Researcher: The target is RuvA from Salinibacter ruber, a subunit of the Holliday junction branch migration complex: MIDYVSGTLVDKTTDSALVDVNGLGYRVHVPTSTYKRLPDTDEEVTLHTYHYLREDDESLYGFATKAERTVFETMTGVSRVGPKLALSALSAMTPTELRDHVMEGDKSRLTQISGVGTKTADRLIVELRDRLADLDVLEDTSPLSGGSDARAEARADALEALTELGLSKADAERSIRQVLRDNAGIQSADELVRRALKADQE

The starting binder is an antibody Fv, numbered sequentially along each chain: VH: QVQLQESGPGLVRPSQTLSLTCTVSGYSISSDTAWSWVRQPPGRGLEWIGYIYVRGKTTYNPSLKSRVTMLRDTSKNQFSLRLSSVTAADTAVYYCARDEYYYTGGDYWDAFDIWGQGSLVTVSS VL: DIQMTQSPSSLSASVGDRVTITCRASQSISSWLNWYQQKPGKAPKLLIYAASSLQSGVPSRFSGSGSGTDFTFTISSLQPEDIATYYCQQHYEYPLTFGQGTKVEIK

How does it sit?

Modeller: Every structure and binding outcome here is computed rather than measured. I label binder residues heavy or light; the rest are RuvA's. The heavy CDR3 loop covers target Ser79 to Leu85, with heavy Asp110 pairing with target Lys119 and Arg123. Heavy Arg55 and heavy Lys57 form salt bridges to target Glu127 and Asp122, respectively. Light CDR3 lies along target Gly115 to Asp122.

Researcher: Heavy Thr33 grazes target Arg80, and heavy Glu100 has no lasting contact. Would heavy T33Y with heavy E100D destabilise the complex?

Modeller: No, it is likely stabilised, and this variant becomes the baseline. Neither residue gains contacts, and heavy Asp32 loses its salt bridge to Arg80, so the contacts don't explain the improvement.

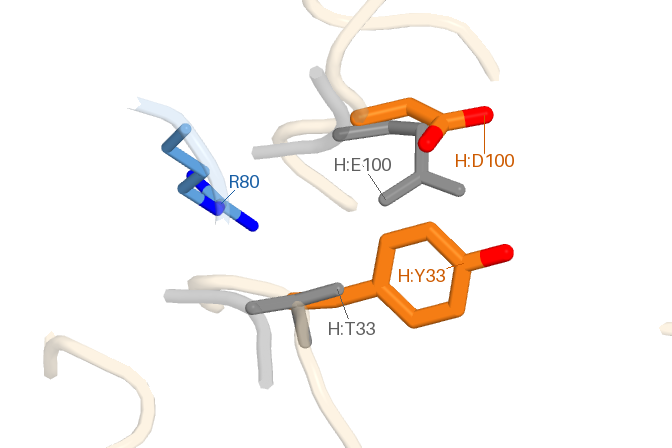
Heavy T33Y and E100D with target Arg80, showing old side chains in gray, new ones in orange and target residues in blue. Here and below, any dashes link polar atoms that lie close in one sampled model; the text goes by what most predictions agree on, which may be fewer bonds.

Researcher: Consider heavy D100A, replacing an aspartate without steady target contact. Does it raise, lower or preserve binding?

Modeller: It lowers predicted binding sharply. The binder sits differently, with the alanine brushing target Arg109 and Arg181. The aspartate may support the loop's shape.

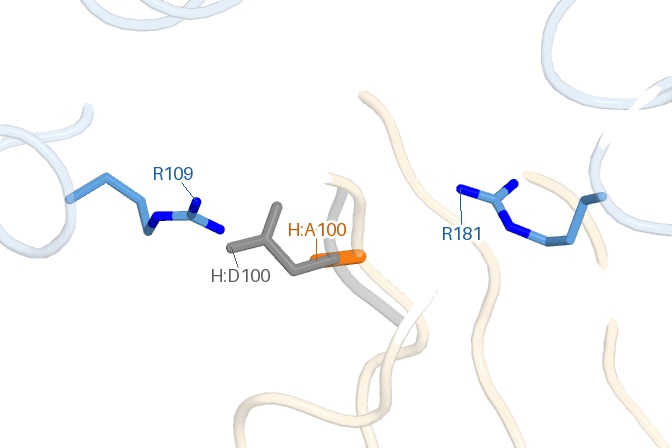
Heavy D100A with target Arg109 and Arg181, the baseline overlaid on the variant's pose.

Researcher: Heavy Asp107 rests against target Lys84 and hydrogen-bonds to the Leu85 backbone. Should I expect a boost from heavy D107S plus the reversion heavy D100E?

Modeller: No, expect a steep decline. No reliable pose emerges. The starting design accommodates heavy Glu100, which casts suspicion on the serine, but the effects aren't separated.

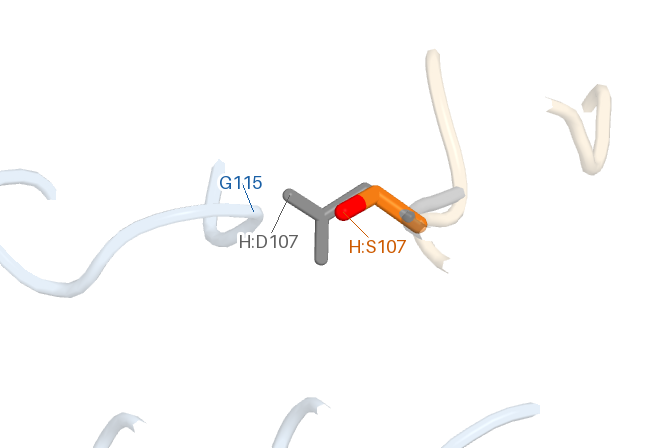
Heavy D107S with target Gly115, the baseline overlaid on the variant's pose.

Researcher: Does heavy D100Q, at that same noncontacting position, make the binder less effective?

Modeller: Yes, far less effective in the prediction. The pose changes, leaving the glutamine just reaching target Arg181. Both neutral replacements displace the binder, suggesting that negative charge matters here.

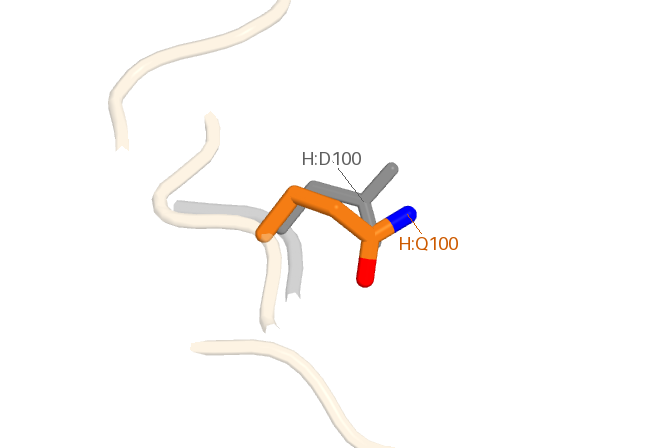
Heavy D100Q, the baseline overlaid on the variant's pose.

Researcher: Heavy Val54 skims target Glu127. Is heavy V54W enhancing, neutral or detrimental?

Modeller: Detrimental to modelled affinity. Tryptophan still only skims Glu127, while heavy Tyr53 trades its hydrogen bond there for one to target Asp122 and loses its packing against Arg80. The bulky ring may disturb its neighbour.

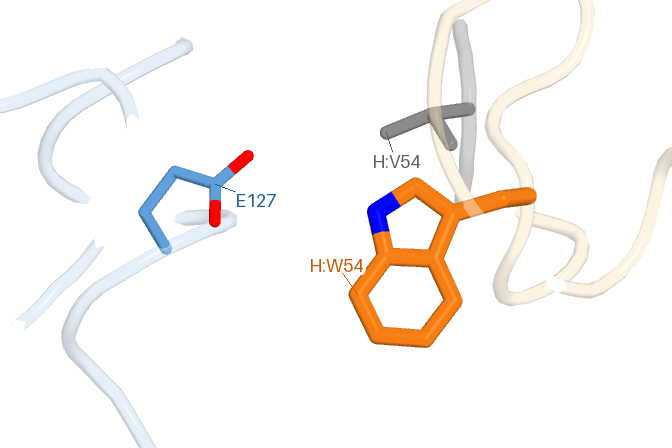
Heavy V54W with target Glu127.

Researcher: If that lightly touching valine is replaced through heavy V54Y, is the binder stronger or weaker?

Modeller: Stronger, as predicted, and it becomes the baseline. Tyrosine lies against target Glu127 and hydrogen-bonds to it. Its hydroxyl probably reaches the carboxylate in a way neither valine nor tryptophan can.

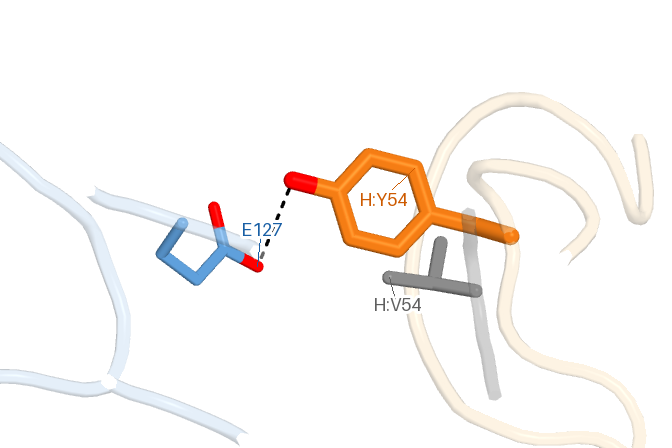
Heavy V54Y with target Glu127.

Researcher: Heavy Tyr53 contacts target Arg80, Val126 and Glu127, hydrogen-bonding to the last. Light Trp32 brushes target Gly115, Thr120 and Arg123. Would heavy Y53E with light W32E destabilise the complex?

Modeller: Yes, that is the prediction. Light Glu32 gains a salt bridge to target Lys119, but heavy Glu53 holds nothing steadily, and heavy Tyr54 loses its grip on Glu127. Repulsion from that target glutamate may outweigh the new pairing.

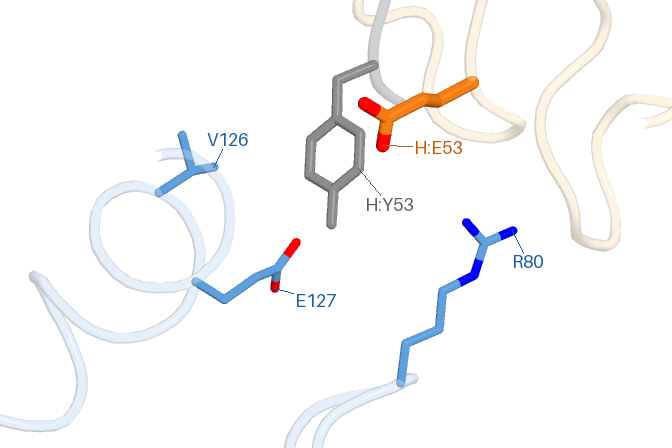
Heavy Y53E with target Arg80, Val126 and Glu127.

Researcher: Light Tyr94 sits against target Thr118, Lys119 and Asp122, hydrogen-bonding to Asp122 and, through its backbone, Thr118. What does light Y94M do to binding?

Modeller: It greatly lowers computed binding. The binder relocates, with methionine against target Asp182. Losing both the flat ring and its hydroxyl probably removes an anchor.

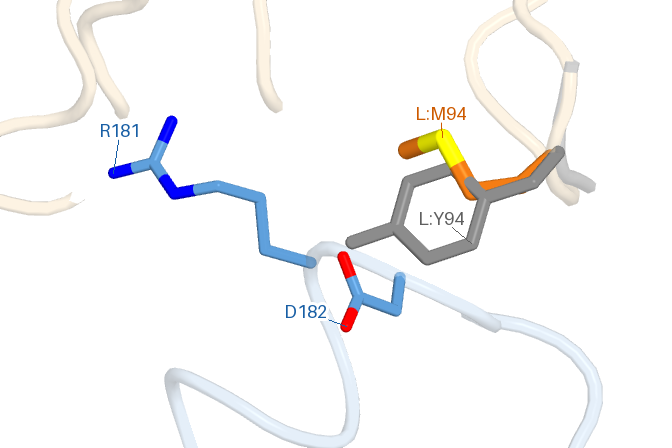
Light Y94M with target Arg181 and Asp182, the baseline overlaid on the variant's pose.

Researcher: Heavy Ala34 grazes target Arg80, and light Glu93 leans on target Thr118. Should heavy A34Y with light E93D boost binding?

Modeller: Yes, a boost is expected, and both enter the baseline. Heavy Tyr34 presses against target Arg80 and Lys119 and hydrogen-bonds to Arg123, while light Asp93 bonds to the Thr118 backbone. The ring plausibly fills space between long basic side chains, though either replacement could be responsible.

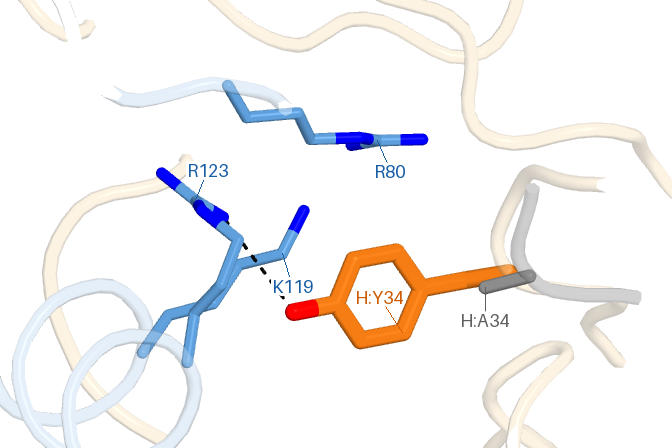
Heavy A34Y with target Arg80, Lys119 and Arg123.

Researcher: Heavy Tyr33 brushes target Arg80, while heavy Tyr53 now lies across target Arg123, Val126 and Glu127. Does heavy Y33E with heavy Y53K make the binder less effective?

Modeller: Yes, it is predicted to be less effective. The glutamate still only brushes Arg80. The lysine pairs with target Asp122, but heavy Tyr34 loses its bond to Arg123. A salt bridge seems a poor exchange for the ring's packing, although neither replacement is isolated.

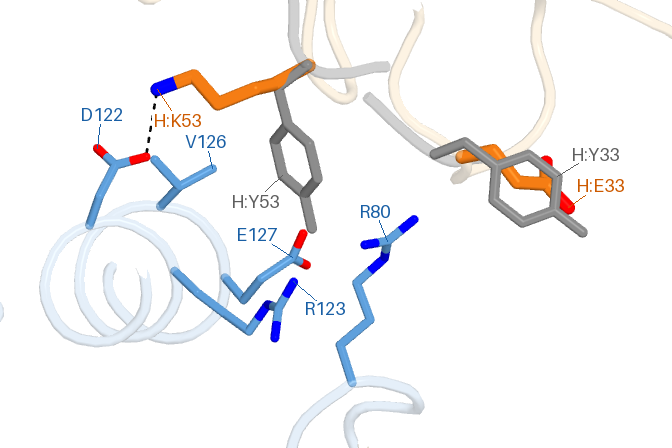
Heavy Y53K and Y33E with target Arg80, Asp122, Arg123, Val126 and Glu127.

Researcher: Heavy Tyr108 covers target Arg80, Val81 and Gly82 and hydrogen-bonds to Arg54. How would you classify heavy Y108H with heavy Y34A, which removes the ring beside Arg80 and Lys119?

Modeller: Strongly detrimental to predicted affinity. The binder has no dependable placement, so new contacts can't be read. Removing two tyrosines around Arg80 may leave too little to hold that target loop.

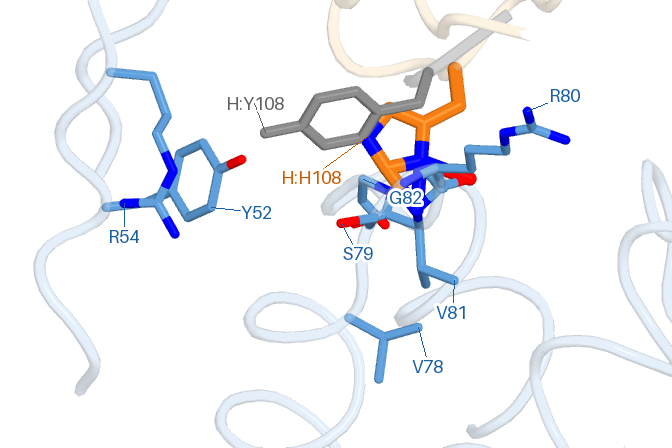
Heavy Y108H with target Tyr52, Arg54 and Val78 to Gly82.

Researcher: Heavy Lys57 pairs with target Asp122 but sits near the like-charged Lys107. With heavy K57D, plus heavy Y108S at the tyrosine covering Arg80 to Gly82, is the binder stronger or weaker?

Modeller: Weaker, in the model. The aspartate touches target Val126, and the salt bridge is gone. The serine keeps contact with Arg80 and bonds to the Ser79 backbone, but covers less of the loop. Both charge reversal and lost packing could contribute.

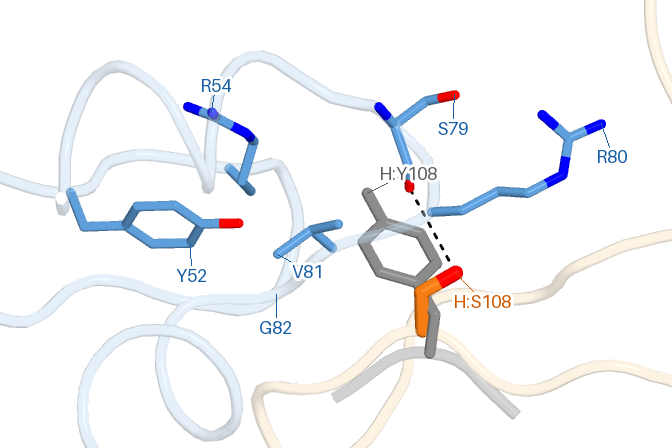
Heavy Y108S with target Tyr52, Arg54 and Ser79 to Gly82.

Researcher: Heavy Asp99 forms salt bridges with target Arg80 and Lys119, which heavy Tyr34 also touches. Should I expect a boost from heavy Y34A with heavy D99N?

Modeller: No, expect a large decline, with no trustworthy pose. Losing a ring and a negative charge together probably leaves this basic patch poorly matched.

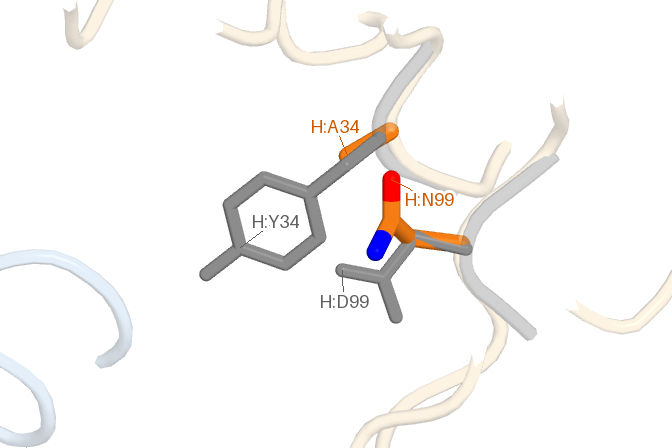
Heavy Y34A and D99N, the baseline overlaid on the variant's pose.

Researcher: Heavy Asp110 now pairs with target Arg80, Lys119 and Arg123. Does heavy D110W raise, lower or preserve binding?

Modeller: It lowers predicted binding severely. The tryptophan lies against target Arg177 and Arg181 in another pose. A large neutral ring presumably can't substitute for a compact acid among positive charges.

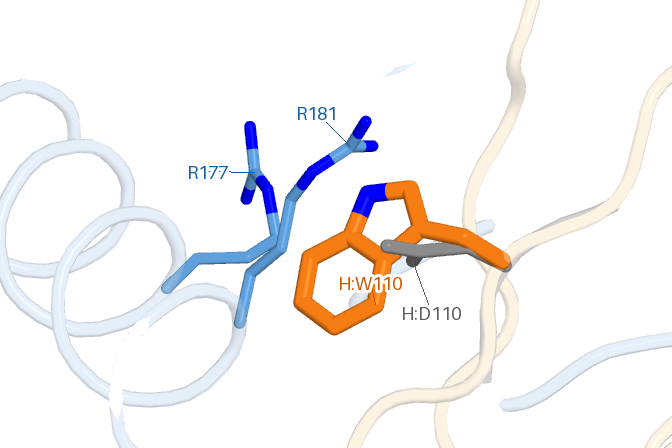
Heavy D110W with target Arg177 and Arg181, the baseline overlaid on the variant's pose.

Researcher: Which variant ranks highest overall?

Modeller: The one carrying heavy T33Y, A34Y, V54Y and E100D with light E93D, predicted to bind far better than the start: VH: QVQLQESGPGLVRPSQTLSLTCTVSGYSISSDYYWSWVRQPPGRGLEWIGYIYYRGKTTYNPSLKSRVTMLRDTSKNQFSLRLSSVTAADTAVYYCARDDYYYTGGDYWDAFDIWGQGSLVTVSS VL: DIQMTQSPSSLSASVGDRVTITCRASQSISSWLNWYQQKPGKAPKLLIYAASSLQSGVPSRFSGSGSGTDFTFTISSLQPEDIATYYCQQHYDYPLTFGQGTKVEIK

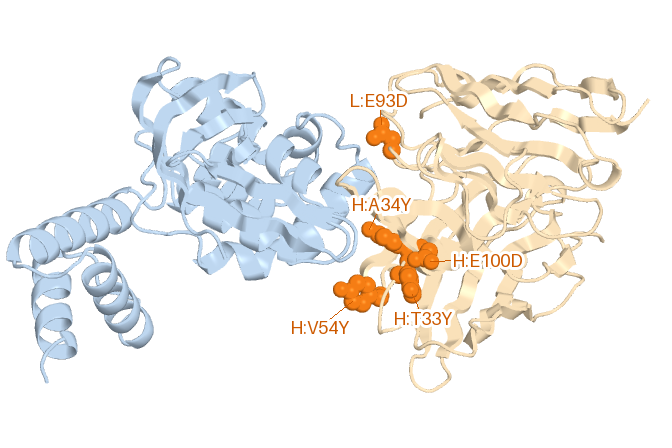
The whole complex, with RuvA pale blue, the binder pale orange and side chains that differ from the start as orange spheres.

Researcher: What does this target want from a binder?

Modeller: The predictions favor aspartates at heavy 99 and 110, facing target Arg80, Lys119 and Arg123, with tyrosines at heavy 34 and 108 packed alongside. Along the target helix from Thr118 to Glu127, they favor tyrosines at heavy 53, heavy 54 and light 94, with basic residues at heavy 55 and 57 meeting its acids. They also support keeping heavy Asp107 by target Lys84, and heavy Asp100 despite its lack of contact. Only heavy 54, 100 and 110 and light 94 are varied alone, so the other preferences are less certain. The predictions argue against neutralising the heavy CDR3 acids, placing tryptophan at heavy 54, or exchanging well-packed tyrosines for small, flexible or charged side chains.